Researcher: A lone tryptophan sits among the hydrophobic strand residues of this site, with acidic loops nearby. The target is a ChrR-like cupin domain-containing protein from Streptomyces: MAGTEALARIDPVELYPGVTAHVLDWTSPADGSDPLPREAYVRFAPGSGYTEPDHHGDTSEIVVVVDGELQDEAGSYPVGSRIRGAQGSTHTPRSEQGCLLYVYFPQR

The starting binder is a nanobody: EVQLVESGGGLVQPGRSLTLSCAASGFLSRFNKVGWYRQAPGKQRELVAAIRGKRIKYADSVKGRFTISRDNAKNSIYLQMNSLRPEDTALYYCAASTLFNPDNIYWGQGTQVTVSS

Modeller: Every structure and binding outcome here is computed rather than measured. Numbering runs sequentially along each chain, with no antibody scheme. Swapped residues are always the binder's, and their contact partners the target's.

Researcher: Take phenylalanine 27 to tyrosine, lysine 54 to asparagine and leucine 99 to methionine. Phe27 lies along target Glu14 through Pro17, Lys54 pairs with Asp11, and Leu99 nestles against Val13, Leu15, Val23, Trp26 and Pro37. Does modelled binding survive intact?

Modeller: No, it is predicted to weaken. Tyr27 loses Leu15, the Asp11 salt bridge goes, and Met99 keeps only Val13 and Pro37. Branched leucine may fill that patch better, though any of these losses could matter.

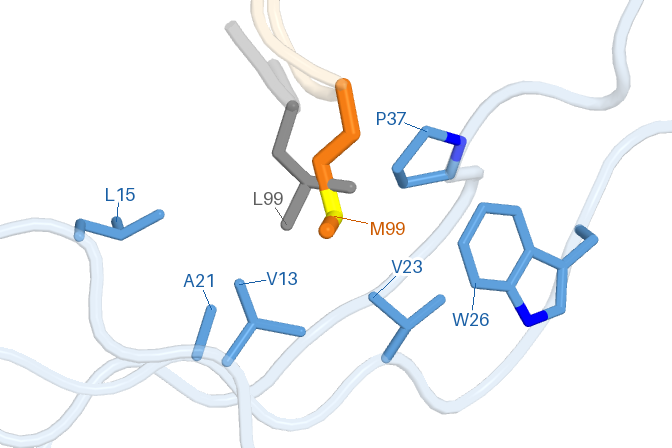
Leucine 99 to methionine near Val13 and Pro37, with the old side chain gray, the new orange and target residues blue. Here and below, any dashes link polar atoms that lie close in one sampled model; a bond that most other predictions lack is treated as absent in the text.

Researcher: Should I worry about arginine 30 to tyrosine, leucine 99 to aspartate and asparagine 104 to phenylalanine? Arg30 engages target Tyr16 and Glu52, Leu99 fills the hydrophobic patch, and Asn104 grazes His55.

Modeller: Yes, predicted binding is far worse. No reliable arrangement emerges, so contacts can't explain it, but burying aspartate's charge among hydrophobic residues is probably costly.

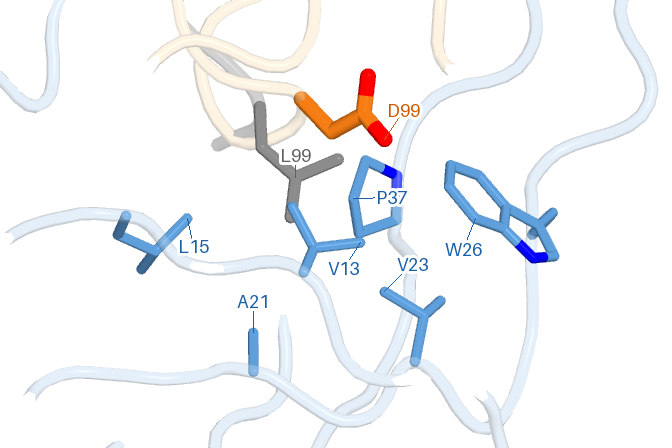
Leucine 99 to aspartate near target Val13, Val23 and Trp26.

Researcher: Consider serine 29 to lysine, lysine 54 to arginine and asparagine 101 to aspartate. Ser29 brushes target Glu14, Lys54 pairs with Asp11, and Asn101 hydrogen-bonds to Asp54 and Gly57's backbone. Is the complex expected to tighten or loosen?

Modeller: The modelled complex loosens. Lys29 and Arg54 pair with Glu14 and Asp11, but Asp101 loses both hydrogen bonds. That acidic loop probably disfavors a negative charge at this position.

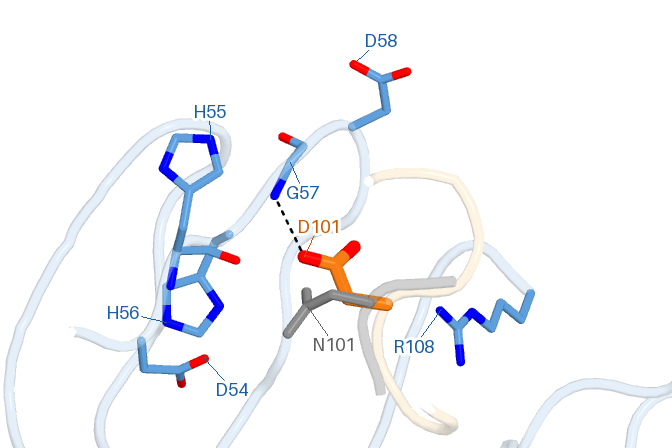
Asparagine 101 to aspartate beside target Asp54, His56 and Gly57.

Researcher: Does combining leucine 99 to isoleucine, asparagine 101 to tyrosine and aspartate 103 to asparagine enhance computed binding? Leu99 covers the hydrophobic patch, Asn101 holds that loop, and Asp103 sits near the like-charged target Asp58.

Modeller: Yes, it enhances predicted binding, making this the best design so far. Tyr101 rests against His56, Gly57, Thr59 and Phe105, hydrogen-bonding to Glu61 and Thr59's backbone. Its reach, and perhaps Asn103's neutrality, may outweigh Ile99 losing Leu15 and Pro37.

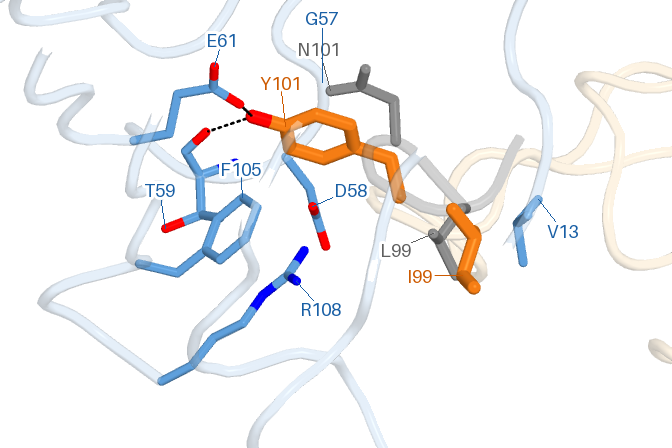
Asparagine 101 to tyrosine and leucine 99 to isoleucine, with target Val13, Thr59 and Glu61.

Researcher: Is it predicted to bind better with serine 97 to asparagine, isoleucine 99 to leucine and asparagine 104 to aspartate? Only Ile99 has lasting contacts, with target Val13, Val23 and Trp26.

Modeller: No, the prediction is about the same, so these swaps are dropped. Leu99 regains Leu15 and Pro37, and Asp104 bonds to Asp58's backbone. Repulsion from Asp58 and lost contacts with target Glu14 may offset that.

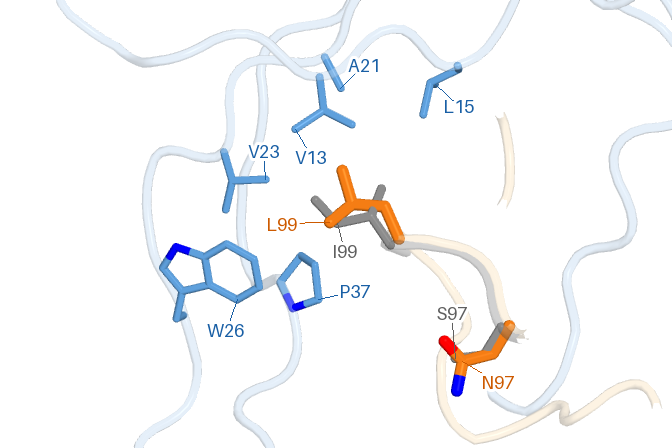
Isoleucine 99 to leucine and serine 97 to asparagine, with target Leu15 and Pro37.

Researcher: I only have budget for improvements. Does asparagine 32 to histidine, with tyrosine 101 to aspartate and asparagine 103 to glutamate, qualify? Tyr101 bonds to target Thr59 and Glu61; the asparagines make only glancing contacts.

Modeller: It doesn't; computed binding goes down. All three new residues merely skim the target, so losing the tyrosine's packing and hydrogen bonds is the likeliest cause.

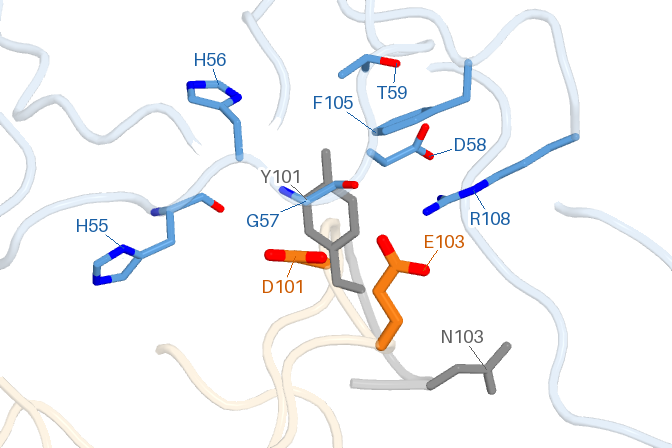
Tyrosine 101 to aspartate and asparagine 103 to glutamate, near target Gly57 and Asp58.

Researcher: Does predicted binding survive arginine 30 to tryptophan, phenylalanine 100 to valine and tyrosine 101 to phenylalanine? Arg30 pairs with target Glu52, Tyr101 bonds to Glu61, and Phe100 occupies a pocket of Ala21, Pro37, Ala40, Val42 and Phe105.

Modeller: No, it is expected to weaken sharply. There is no trustworthy placement to interpret. The swaps remove a charge, a pocket-filling ring and a hydroxyl, and each could contribute.

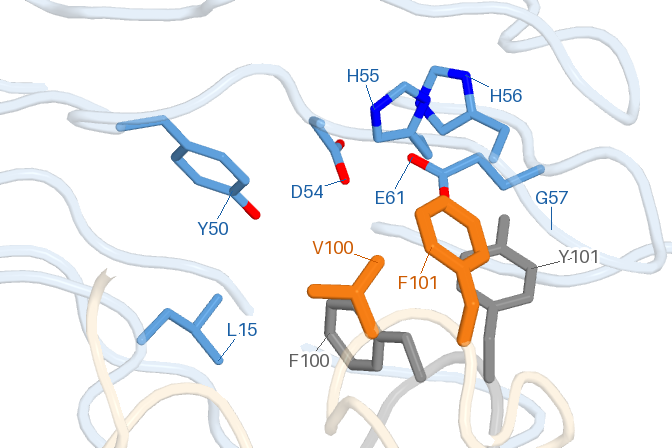
Tyrosine 101 to phenylalanine and phenylalanine 100 to valine, overlaid on the earlier design's pose, with target Leu15, His56 and Glu61.

Researcher: Could isoleucine 99 to leucine, tyrosine 101 to aspartate and asparagine 103 to aspartate wreck modelled binding? Ile99 meets target Trp26, Tyr101 spans His56 and Phe105, and Asn103 brushes Leu36 and Asp58.

Modeller: Yes, binding is predicted to worsen greatly. Leu99 covers the whole patch, but neither aspartate holds a contact. Trading a well-packed ring for charge near an acidic loop probably dominates.

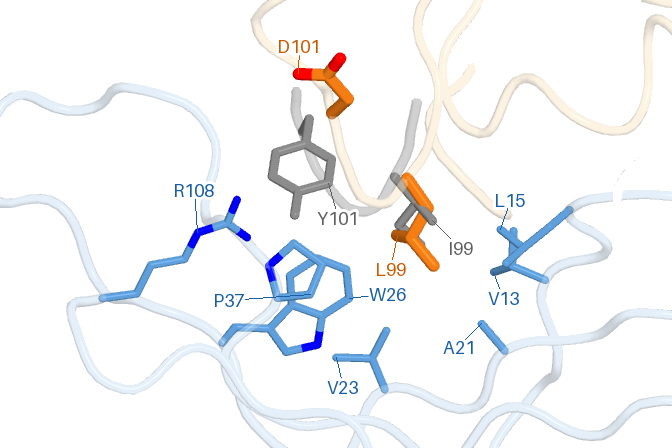
Isoleucine 99 to leucine and tyrosine 101 to aspartate, with target Trp26, Pro37 and Arg108.

Researcher: What about serine 97 to arginine, isoleucine 99 to leucine and asparagine 104 to aspartate? Ile99 touches target Val13, Val23 and Trp26, while the others lack stable partners. Is the predicted complex tighter or looser?

Modeller: Tighter in the model, and this becomes the best design so far. Leu99 recovers Leu15 and Pro37, and Asp104 skims His55 and Gly57. The earlier Asn97 candidate is otherwise identical, which points to Arg97. It makes no persistent contact here, but may attract the acidic surface from a distance.

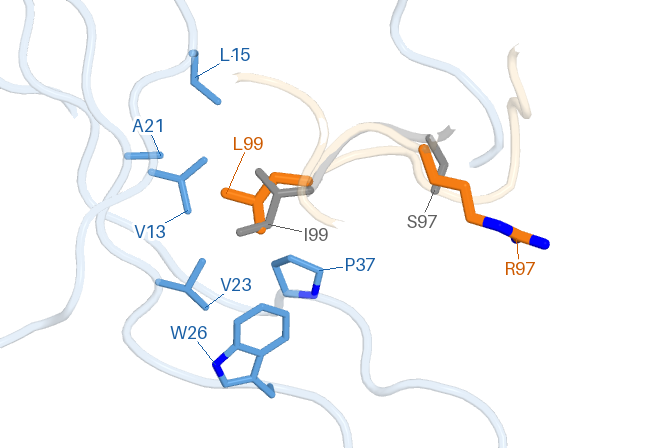
Isoleucine 99 to leucine and serine 97 to arginine, with target Leu15, Trp26 and Pro37.

Researcher: Do phenylalanine 100 to methionine, tyrosine 101 to phenylalanine and aspartate 104 to tyrosine enhance computed binding? Phe100 fills its pocket, Tyr101 bonds to target Thr59 and Glu61, and Asp104 grazes His55 and Gly57.

Modeller: No, they greatly reduce predicted binding. Met100 loses Ala21, Ala40 and Val42. Phe101 and Tyr104 both pack against the loop, but the bonds to Thr59 and Glu61 vanish. Extra surface contact apparently can't repay those losses.

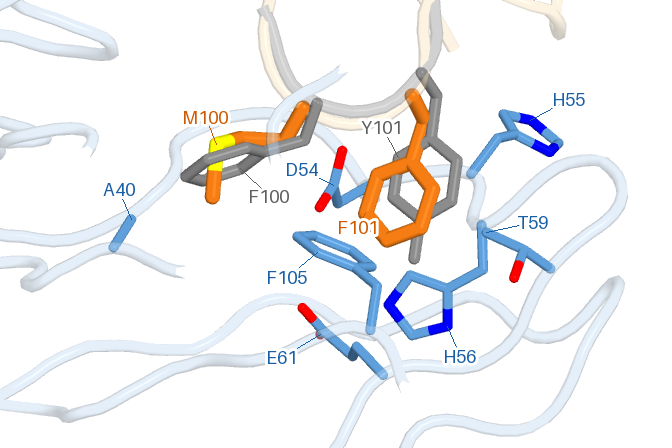
Tyrosine 101 to phenylalanine and phenylalanine 100 to methionine, with target Ala40, Glu61 and Phe105.

Researcher: Is modelled binding better with tyrosine 101 to asparagine, asparagine 103 to aspartate and aspartate 104 to asparagine? Tyr101 reaches target Glu61 and Phe105, Asn103 now hydrogen-bonds to Asp58, and Asp104 brushes His55.

Modeller: No, it is predicted to be much worse. Asn101 bonds only to the His55 and Gly57 backbones, Asp103 faces Asp58's like charge, and Asn104 has no partner. Lost aromatic packing plausibly contributes.

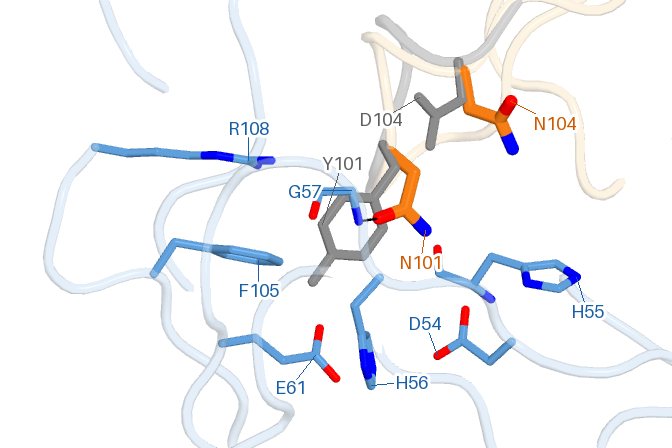
Tyrosine 101 to asparagine and aspartate 104 to asparagine, near target His55 and Gly57.

Researcher: Is a candidate with phenylalanine 27 to leucine, serine 29 to lysine and aspartate 104 to proline worth my budget? Phe27 covers target Glu14 through Pro17, Ser29 bonds to Glu14's backbone, and Asp104 skims Gly57.

Modeller: It isn't; expected binding falls. Lys29 pairs with Glu14, but Leu27 reaches only Pro17, and binder Tyr101 loses Gly57 and Thr59. Leucine seems too small, and proline may distort the binder's loop.

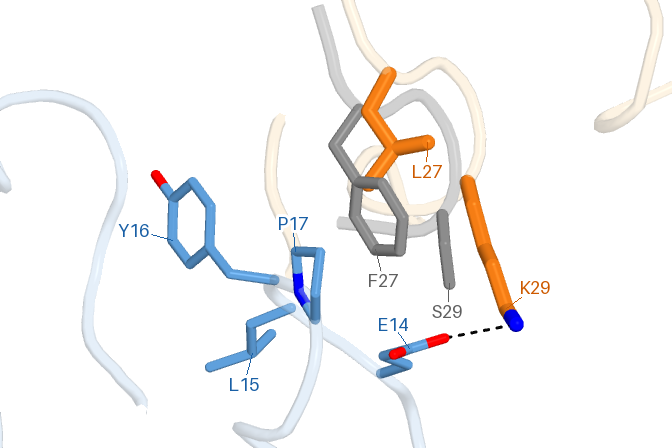
Phenylalanine 27 to leucine and serine 29 to lysine, along target Glu14 through Pro17.

Researcher: Does computed binding withstand asparagine 32 to histidine, threonine 98 to glycine and asparagine 103 to aspartate? Asn32 grazes target Val13 and Trp26, Thr98 has no regular partner, and Asn103 bonds to Asp58.

Modeller: Yes, and it is predicted to improve, giving a new best design so far. His32 leans on Trp26, and binder Arg97 pairs with target Asp34, though Asp103 gives up the Asp58 bond. Glycine may let the loop resettle, but no swap is isolated.

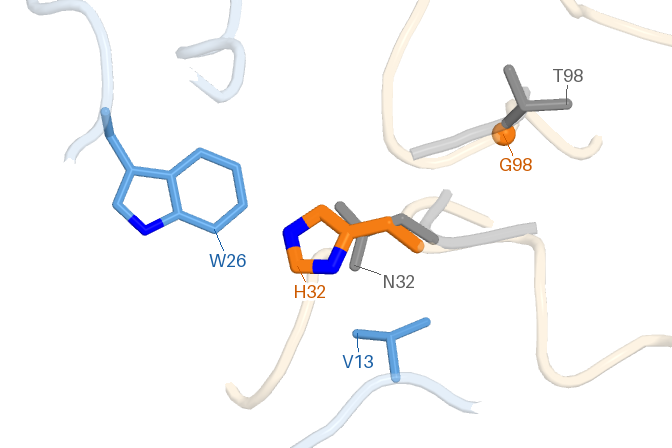
Asparagine 32 to histidine and threonine 98 to glycine, with target Val13 and Trp26.

Researcher: Should I fear arginine 52 to glutamine, arginine 97 to serine and tyrosine 101 to asparagine? Both arginines pair with target Asp34, and Tyr101 contacts His56, Thr59, Glu61 and Phe105.

Modeller: Yes, modelled binding drops steeply. Gln52 still touches Asp34, but both salt bridges disappear and Asn101 hardly reaches the loop. Weakening two regions together probably explains it.

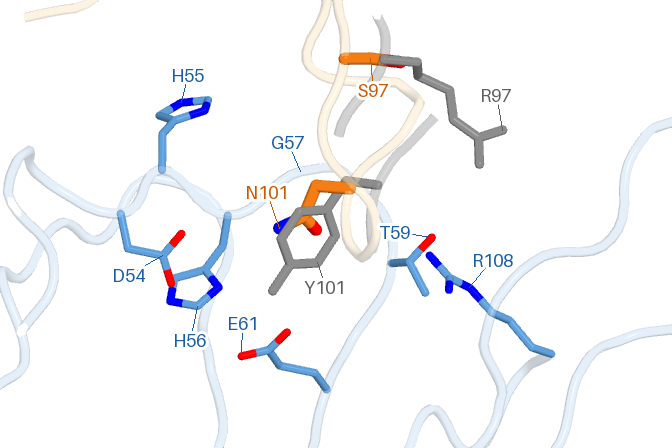
Tyrosine 101 to asparagine and arginine 97 to serine, with target His56, Thr59 and Glu61.

Researcher: Do serine 29 to lysine, arginine 52 to threonine and phenylalanine 100 to valine tighten or loosen the modelled complex? Ser29 holds target Glu14, Arg52 meets Asp34 and Pro35, and Phe100 fills the pocket.

Modeller: They loosen the computed complex greatly. Lys29 pairs with Glu14, but Thr52 loses contact. Val100 keeps only Phe105 and its backbone bond to Arg108, suggesting the pocket needs more bulk.

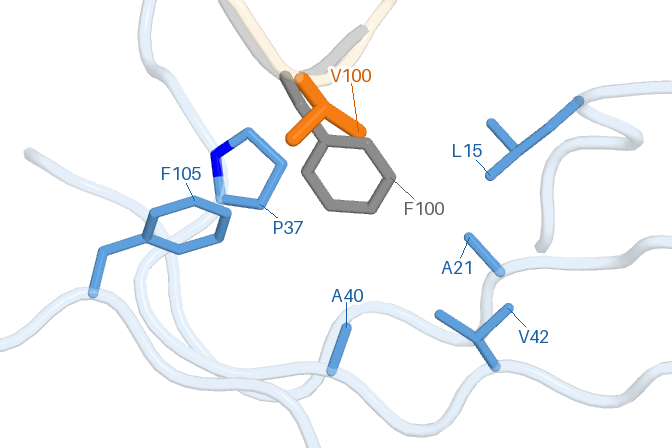
Phenylalanine 100 to valine among target Ala21, Val42 and Phe105.

Researcher: Would phenylalanine 27 to isoleucine, arginine 52 to asparagine and lysine 54 to alanine be expected to enhance binding? The originals contact target Glu14 through Pro17, Asp34 and Asp11, respectively.

Modeller: No, they reduce predicted binding. Ile27 retains just Pro17, Asn52 hydrogen-bonds to Asp34, and Ala54 leaves Asp11 unpaired. Less packing and weaker charge attraction probably both count.

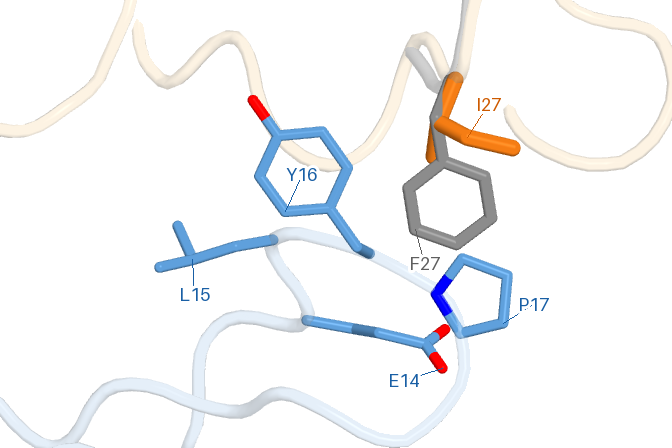
Phenylalanine 27 to isoleucine beside target Tyr16 and Pro17.

Researcher: Is the nanobody predicted to bind better with serine 29 to arginine, arginine 30 to valine and histidine 32 to tyrosine? Ser29 holds target Glu14, Arg30 pairs with Glu52, and His32 touches Trp26.

Modeller: No, the prediction is worse. Arg29 pairs with Glu14 and Tyr32 adds Val13. Val30 keeps Leu15 and Tyr16 but loses Glu52, and binder Phe27 sheds most contacts, so Arg30 may help position this loop.

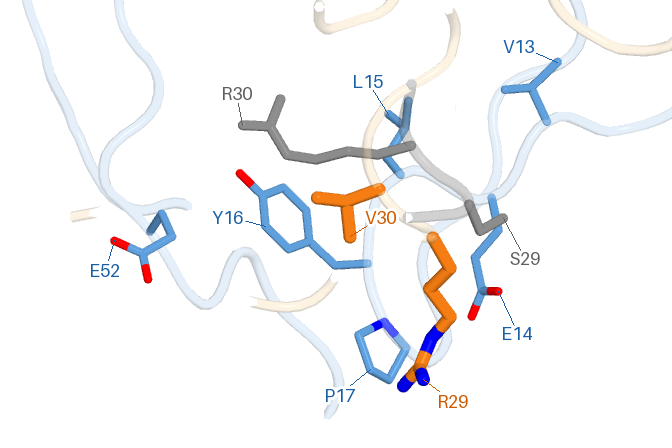
Arginine 30 to valine and serine 29 to arginine, with target Glu14, Tyr16 and Glu52.

Researcher: Does histidine 32 to tyrosine, with lysine 54 to arginine and tyrosine 101 to asparagine, qualify for my budget? His32 touches target Trp26, Lys54 pairs with Asp11, and Tyr101 reaches Glu61 and Phe105.

Modeller: It doesn't; predicted binding is flat. Asn101 only grazes Arg108, while Tyr32 adds Val13 and Arg54 both packs and pairs with Asp11. Those gains may compensate for losing Tyr101.

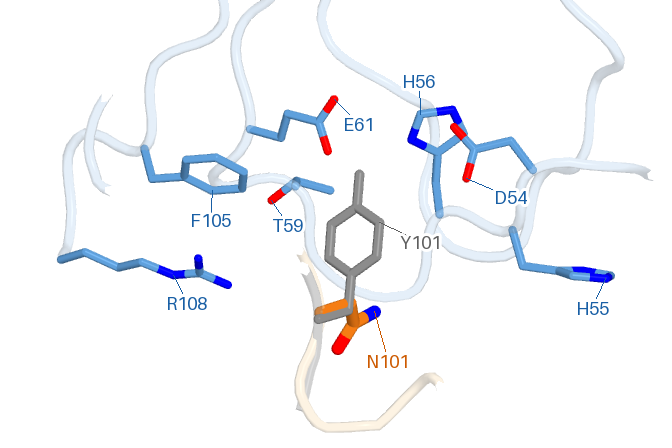
Tyrosine 101 to asparagine near target Glu61, Phe105 and Arg108.

Researcher: Which design is best overall?

Modeller: The one carrying His32, Arg97, Gly98, Tyr101, Asp103 and Asp104, with Leu99 restored. It has a confidently modelled interface and far better predicted binding than the start: EVQLVESGGGLVQPGRSLTLSCAASGFLSRFHKVGWYRQAPGKQRELVAAIRGKRIKYADSVKGRFTISRDNAKNSIYLQMNSLRPEDTALYYCAARGLFYPDDIYWGQGTQVTVSS

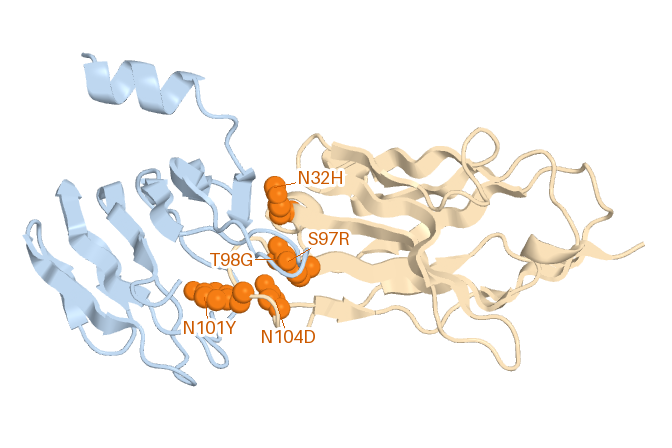
The final complex, with the target pale blue, the binder pale orange and side chains differing from the start as orange spheres.

Researcher: So what does this target want?

Modeller: The predictions favor a hydrophobic center, with binder Leu99 against target Trp26 and its neighbors, and binder Phe100 filling the pocket by target Phe105. Binder Tyr101 adds packing and a hydrogen bond to target Glu61, though gains elsewhere may cover its loss. Rings suit binder position 27, along target Glu14 through Pro17, and position 32, against target Trp26.

Around that center, the predictions favor positive binder side chains: Arg30 for target Glu52, lysine or arginine at 54 for target Asp11, and Lys33, Arg52 and Arg97 for target Asp34. Although swaps come in groups, the predictions argue against aspartate at binder positions 99 or 101, aliphatic replacements at 27 or 100, and stripping away those salt bridges.